Student: The target is the transcriptional repressor PaaX-like central Cas2-like domain-containing protein from the Parcubacteria group.

Target sequence: MSIIIVKTIKTMRGELMFKILSALEEGKDGMVDLLDNYLFDGIDRGLRRADEPKKELDEWEESEKREKEEQRQMSRRFYALVSYLERDGLVRKTMVSQSVFIKITGKGKDKLENLKTSIEKALPSPKYGNSPVSENKGVTIFTFDIPEKERNKRDWLRCALRSIGFEMIHKSVWTGKDGIPKDFLEDIKNLKLGDYIEIFQITRAGSLRKLM

Starting minibinder: GLEEQARILEQKMQAAQARMYNSVQEYLPLKAEYDATGSMDVKRQIDAVVKPLLRAVRIYFRARRRYNRVQRALN

This is the structural model for those sequences.
């Protein structure tokens, strides 16, 4: 039983470590700003509360207690992780005008590069630039049949298609204007998704053309 | 033989692609109309086009997998 709990904590710690070190490399160095980024990245609590059904007073108070305890637990994990990073020499604390600032060290930058390499080997960023301008302003049809064992790559693919402006007709059938970024096609190839994907373009002449 | 099977599968793939093309060409103006009006009648027409589109996609990938198997056997 404890092995499962320890394994979960180590996985979560690795993801949280990457998040903190990345924010520091990007120039976020105030302790308050780092904590706010850690606590509130993702779900907008204000929108969630506005959308909830009206509750009995006792139920509302219990929900608020649970949310406060979750936030306190996340804050404790954040400060413990910062202390761990400092003990390992990955970050340094400084005090400027009563504010605590954190700076990533050379050792911290090395650790971040190792973490980036692990993530990059798993899946590339699903964000690509605008589609290139094409002489043929036809419609592109992007279809796939990716097996369930590759669902992480399937989810990545859907995010990538959204980023280049493709519209979903159905989960596995997408359409867009011409032009698929070359780096997107290269990532599909490097992920070995070609056997599951078909991309073809309807030209101005009405012909079908395979892009892969 | 295997070469005849490959030709039959290739013809199936081409037919499925043509059906996908026709379905997408029918879909695009209906989607534009639905986005403009919110008409539930147009929404029903979209759903009627999407069904044969999805069937064509399934046929295409099934035929492509079989075609690839036949091509490996020929090599």
């Amino acid at each position: 039983m404890s092995i499962i709990i320890v394994k979960t904590i180590k996985t979560m710690r690795g993801e949280l470590m990457f998040k903190i070190l990345s924010a520091l490399e990007e120039g976020k160095d105030g302790m308050v700003d780092l904590l706010d980024n850690y606590l509130f990245d993702g779900i907008d609590r204000g929108l969630r509360r506005a959308d909830e059904p009206k509750k009995e007073l006792d139920e509302w108070e219990e929900s608020e207690k649970r949310e406060k305890e979750e936030q306190r637990q996340m804050s404790r994990r954040f400060y413990a992780l910062v202390s761990y990073l400092e003990r390992d020499g990955l970050v340094r604390k400084t005090m400027v005008s009563q504010s605590v600032f954190i700076k990533i060290t050379g050792k911290g930058k090395d650790k971040l590069e190792n973490l980036k390499t692990s993530i990059e080997k798993a899946l590339p960023s699903p964000k690509y630039g605008n589609s290139p301008v094409s002489e043929n302003k036809g419609v592109t049809i992007f279809t796939f049949d990716i097996p369930e064992k590759e669902r992480n790559k399937r989810d990545w693919l859907r995010c990538a298609l959204r980023s280049i402006g493709f519209e979903m007709i159905h989960k596995s059938v997408w359409t867009g204007k011409d032009g698929i970024p070359k780096d997107f096609l290269e990532d599909i190839k490097n992920l070995k998704l070609g056997d599951y994907i078909e991309i073809f373009q309807i030209t101005r002449a009405g012909s079908l053309r395979k892009l892969m | 033989g295997l070469e005849e099977q490959a030709r039959i599968l290739e013809q199936k793939m081409q037919a499925a692609q043509a059906r996908m093309y026709n379905s997408v060409q029918e879909y695009l103006p209906l989607k534009a109309e639905y986005d403009a009006t919110g008409s539930m009648d147009v929404k029903r027409q979209i759903d009627a086009v999407v069904k044969p589109l999805l069937r064509a996609v399934r046929i295409y990938f099934r035929a492509r997998r079989r075609y690839n198997r036949v091509q490996r056997a020929l090599n």

Everything said here about structures and binding comes from computed predictions, not measurements.

What does Y27E do? The binder's Tyr27, in helix 1, rests against the target's Ile169.

Tutor: It makes a poorer predicted binder, so tyrosine stays. Glu27 still touches Ile169, but the binder shifts. A charged carboxylate probably suits that hydrophobic neighbour less well than an aromatic ring.

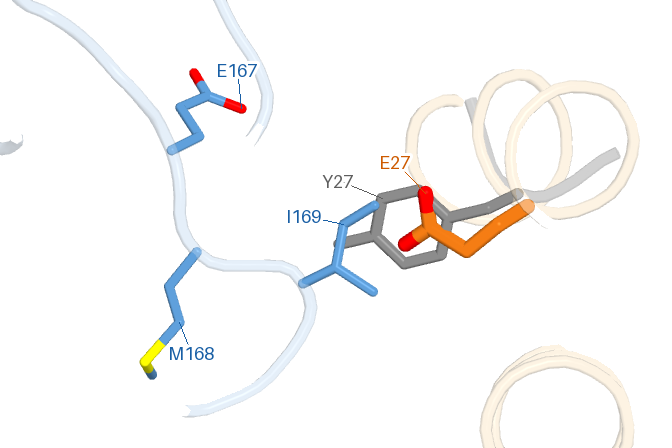
Y27E, with the old side chain gray, the new one orange, and target residues Glu167, Met168 and Ile169 blue. Throughout, dashed lines are the polar contacts of just the one model drawn; a bond that most other predictions lack is treated as absent in the text.

Student: Next door, the binder's Leu28 touches the target's Val139. How does L28R fare?

Tutor: This mutant is also a poorer predicted binder and is dropped. Arg28 keeps the contact, and in the shifted pose the binder's Tyr27 gains a hydrogen bond to the target's Glu167. That may not repay the cost of placing a charge beside valine.

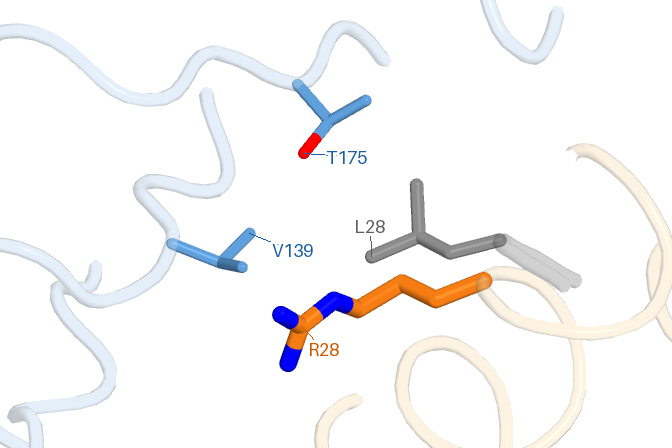
L28R with target residues Val139 and Thr175.

Student: And M20I? Met20, in the binder's helix 1, lies against the target's Phe200.

Tutor: The result is a better predicted binder, which becomes the parent sequence. The pose adjusts, and Ile20 reaches the target's Ile141 as well as Phe200. A branched, less flexible side chain may fit this hydrophobic patch more snugly.

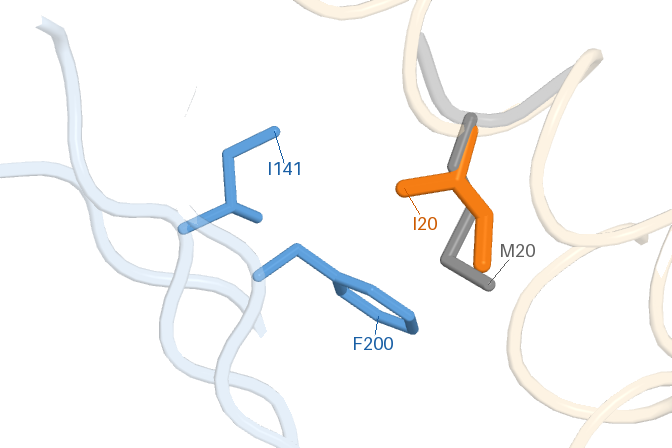
M20I with target residues Ile141 and Phe200, the old binder laid onto the new pose.

Student: E3R reverses the charge of the binder's Glu3, which sits early in helix 1 without lasting target contact. What happens?

Tutor: It is a comparable predicted binder, and the change is not kept. Arg3 finds no stable partner either, which probably explains the indifference.

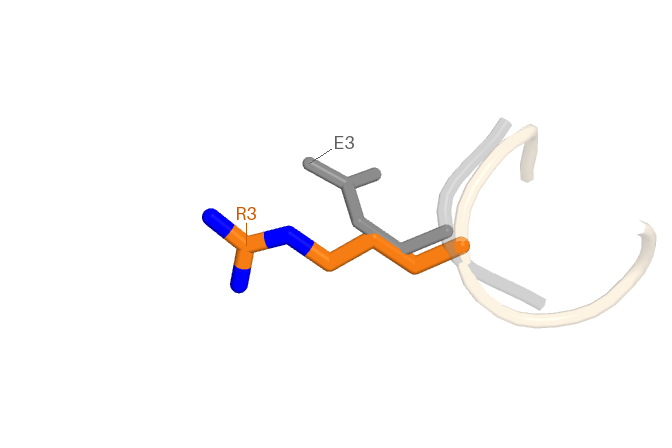
E3R, with no target residue near enough to draw.

Student: In helix 1, the binder's Tyr21 touches the target's Ile202, Gly206 and Leu208, and hydrogen-bonds to the Gly206 backbone. What about Y21F?

Tutor: Neither a better nor a poorer predicted binder results, so Tyr21 remains. Phe21 loses the hydrogen bond but keeps all those neighbours, suggesting that the ring matters more than the hydroxyl.

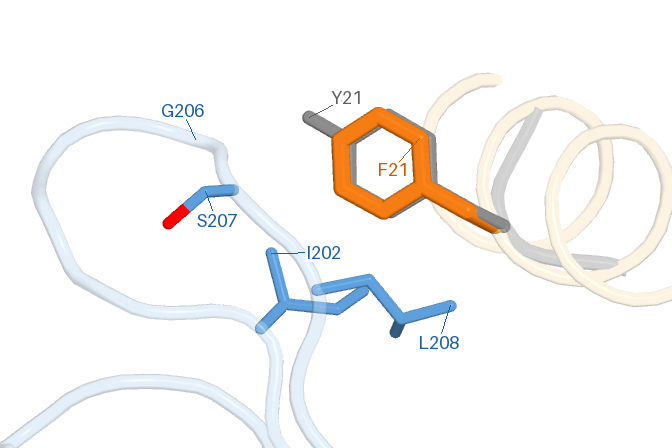
Y21F with target residues Ile202, Gly206, Ser207 and Leu208.

Student: The binder's Arg62, in helix 2, lies near another positive charge, the target's Arg49. What comes of R62K?

Tutor: A similar predicted binder, leaving the parent sequence as it is. The pose moves, and Lys62 has no persistent target contact. Any repulsion from the arginine was presumably minor.

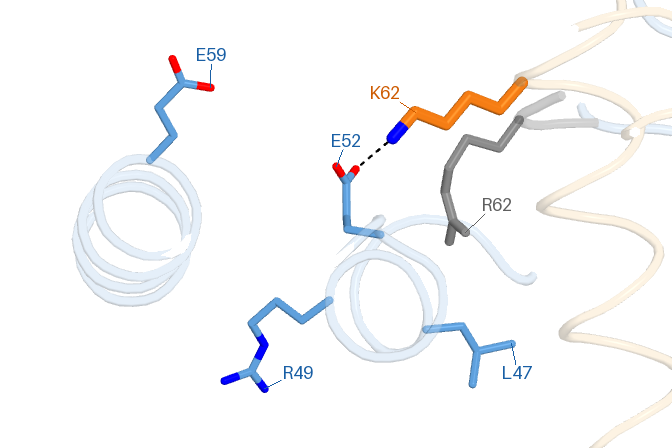
R62K with target residues Leu47, Arg49, Glu52 and Glu59.

Student: How about Y27I, replacing the binder's ring beside the target's Ile169?

Tutor: That gives a poorer predicted binder and is set aside. Ile27 still meets Ile169, but the pose shifts: the binder's Leu53 leaves Ile169 and its Tyr21 stops packing against the target's Gly206, although its Lys31 gains a salt bridge to the target's Glu167. Hydrophobicity alone seems insufficient at position 27.

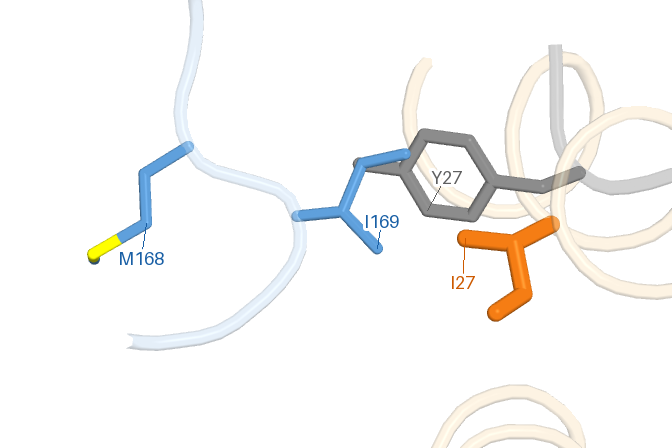
Y27I with target residues Met168 and Ile169.

Student: Gln17, in the binder's helix 1, leans on the target's Phe200. What does Q17M do?

Tutor: This mutant is a better predicted binder, so the parent sequence now carries M20I+Q17M. Met17 touches the target's Phe200, Leu208 and Lys210. As the binder resettles, its Ile20 reaches Leu208 and its Tyr21 reaches the target's Ser207. Methionine's flexible, nonpolar chain probably covers this largely greasy strand surface better than a polar amide.

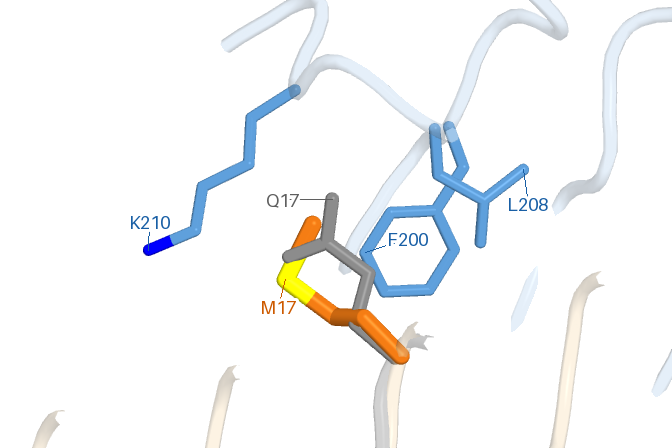
Q17M with target residues Phe200, Leu208 and Lys210, the old binder laid onto the new pose.

Student: In helix 2, the binder's Phe61 nestles among the target's Thr143, Phe144, Asp145, Tyr196, Ile197 and Glu198. What follows from F61V?

Tutor: A far poorer predicted binder, so phenylalanine stays. Val61 reaches only Glu198. The binder moves, its Tyr60 loses hydrogen bonds to the target's Glu198 and Lys210, and its Met17 leaves Lys210, while its Arg64 comes near that lysine's like charge. The large ring likely anchors the helix and positions the surrounding polar contacts.

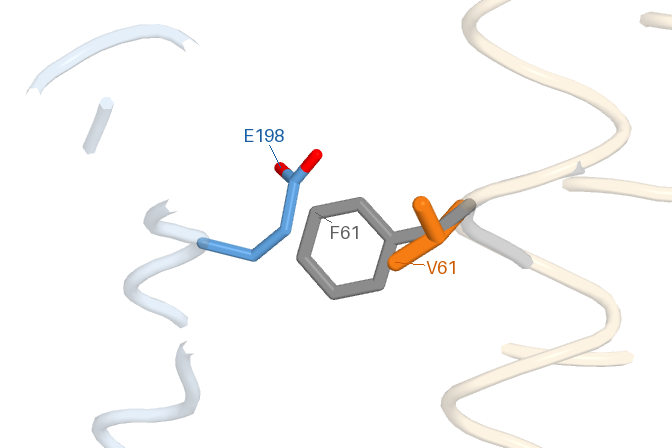
F61V with target residue Glu198, the old binder laid onto the new pose.

Student: And F61G, which removes the side chain from that same site?

Tutor: It too is a poorer predicted binder and is dropped, though the decline is smaller. Gly61 only grazes the target's Glu198, and the binder's Tyr60 again loses its hydrogen bond there as the pose shifts. Both changes presumably leave the ring's space unfilled. The contacts do not clearly explain why glycine costs less.

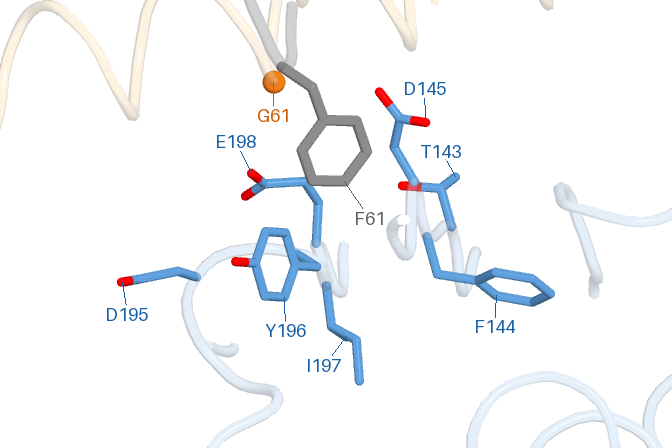
F61G with target residues Thr143 to Asp145 and Asp195 to Glu198.

Student: One turn away, the binder's Val57 touches the target's Thr143. How does V57L compare?

Tutor: As a predicted binder it is about level with the parent sequence, which keeps valine. Leu57 adds the target's Val173, but the binder's Met17 and Tyr60 lose interactions with the target's Lys210, and its Val50 leaves the target's His170. Gains and losses may cancel.

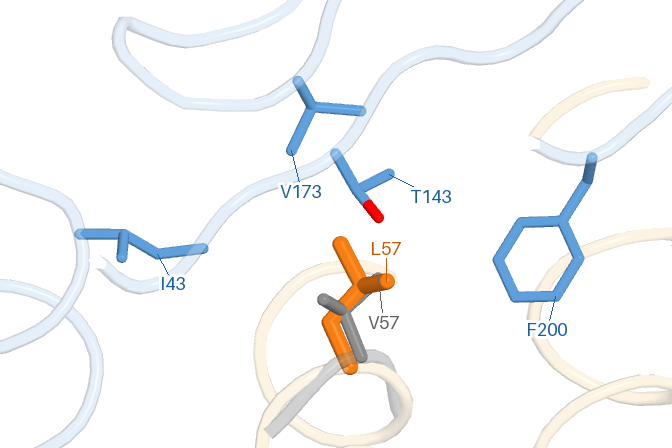
V57L with target residues Ile43, Thr143, Val173 and Phe200, the old binder laid onto the new pose.

Student: What does Y27V do where the binder's tyrosine meets the target's Ile169?

Tutor: Valine makes a poorer predicted binder and is not adopted. It retains the Ile169 contact, yet the shifted binder loses packing farther along helix 1: its Ile20 against the target's Leu208, and its Tyr21 against the target's Gly206 and Ser207. A smaller side chain may seat the whole helix differently.

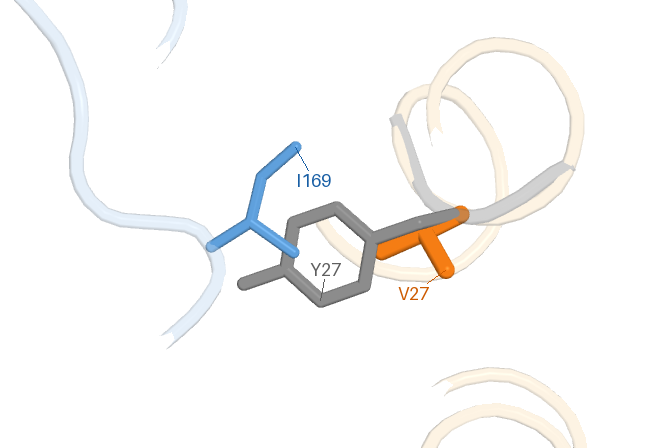
Y27V with target residue Ile169, the old binder laid onto the new pose.

Student: And Y27M, exchanging that ring beside the target's Ile169 for a flexible chain?

Tutor: Again the mutant is a poorer predicted binder, and Tyr27 stays. Met27 touches Ile169, but the pose moves and the binder's Ile20 and Tyr21 suffer the same losses, although Tyr21 picks up the target's Ile141. Length apparently cannot replace tyrosine's shape.

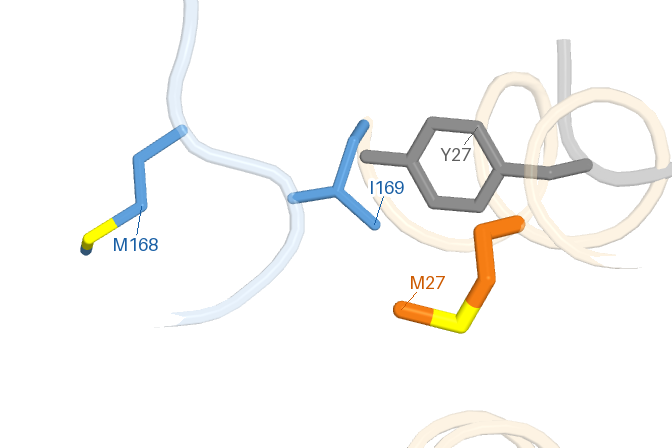
Y27M with target residues Met168 and Ile169.

Student: What about Y27D, putting aspartate at that contact with the target's Ile169?

Tutor: It yields a poorer predicted binder and is discarded. Asp27 keeps the contact, while the binder shifts and sheds the same Ile20 and Tyr21 packing. Since acidic and hydrophobic replacements all fall short, tyrosine itself probably helps set the pose. These mutants cannot separate its ring's role from its hydroxyl's.

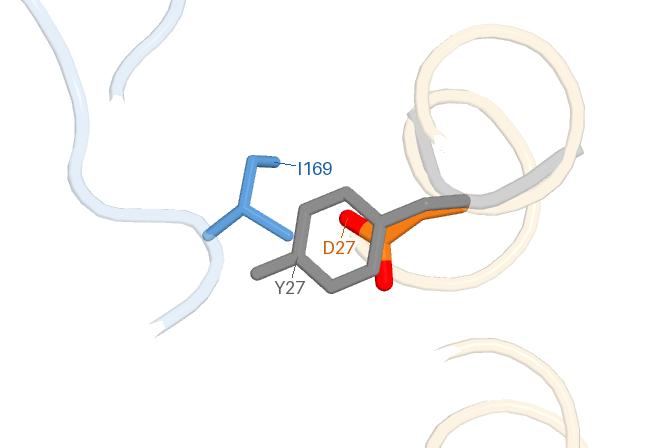
Y27D with target residue Ile169, the old binder laid onto the new pose.

Student: The binder's Gly1 lies in a terminal loop, with no regular target partner. What does G1L do?

Tutor: It gives an essentially equivalent predicted binder, so glycine remains. Leu1 forms no lasting contact either, and probably has nothing to bury itself against.

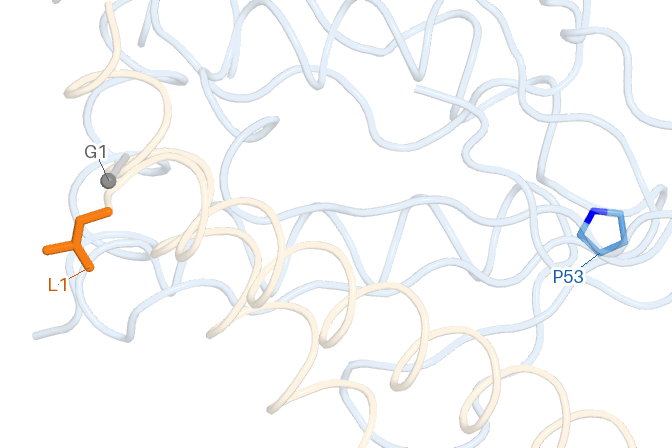
G1L with target residue Pro53.

Student: Which design comes out best overall?

Tutor: M20I+Q17M, a far better predicted binder than the starting design, with a confidently modelled interface.

Its sequence: GLEEQARILEQKMQAAMARIYNSVQEYLPLKAEYDATGSMDVKRQIDAVVKPLLRAVRIYFRARRRYNRVQRALN

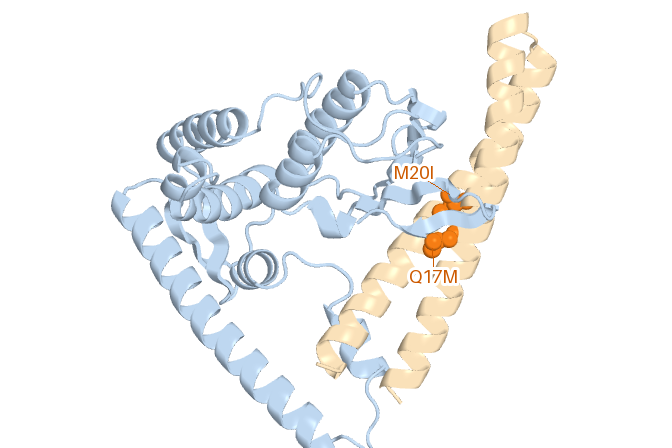
The final complex, with the target pale blue, the binder pale orange and the M20I+Q17M side chains as orange spheres.

Student: So what does this target want from a binder?

Tutor: The predictions favor nonpolar side chains over the target's Phe200, Ile202 and Leu208: methionine at binder position 17, isoleucine at 20 and an aromatic ring at 21. They also favor keeping the binder's Tyr27 against the target's Ile169, and its Phe61 between the target segments around Phe144 and Ile197. Binder position 28 prefers leucine to arginine, while 57 accepts valine or leucine.

In the model, the binder's Tyr60 hydrogen-bonds to the target's Glu198 and Lys210, and the binder's Arg64 and Arg65 form salt bridges with the target's Glu198 and Asp145, respectively, though no mutant tests those binder positions directly.

Changes at binder positions 1, 3 and 62 make little predicted difference. What the predictions discourage is shrinking Phe61, replacing Tyr27 with an aliphatic or acidic residue, or putting arginine beside the target's Val139.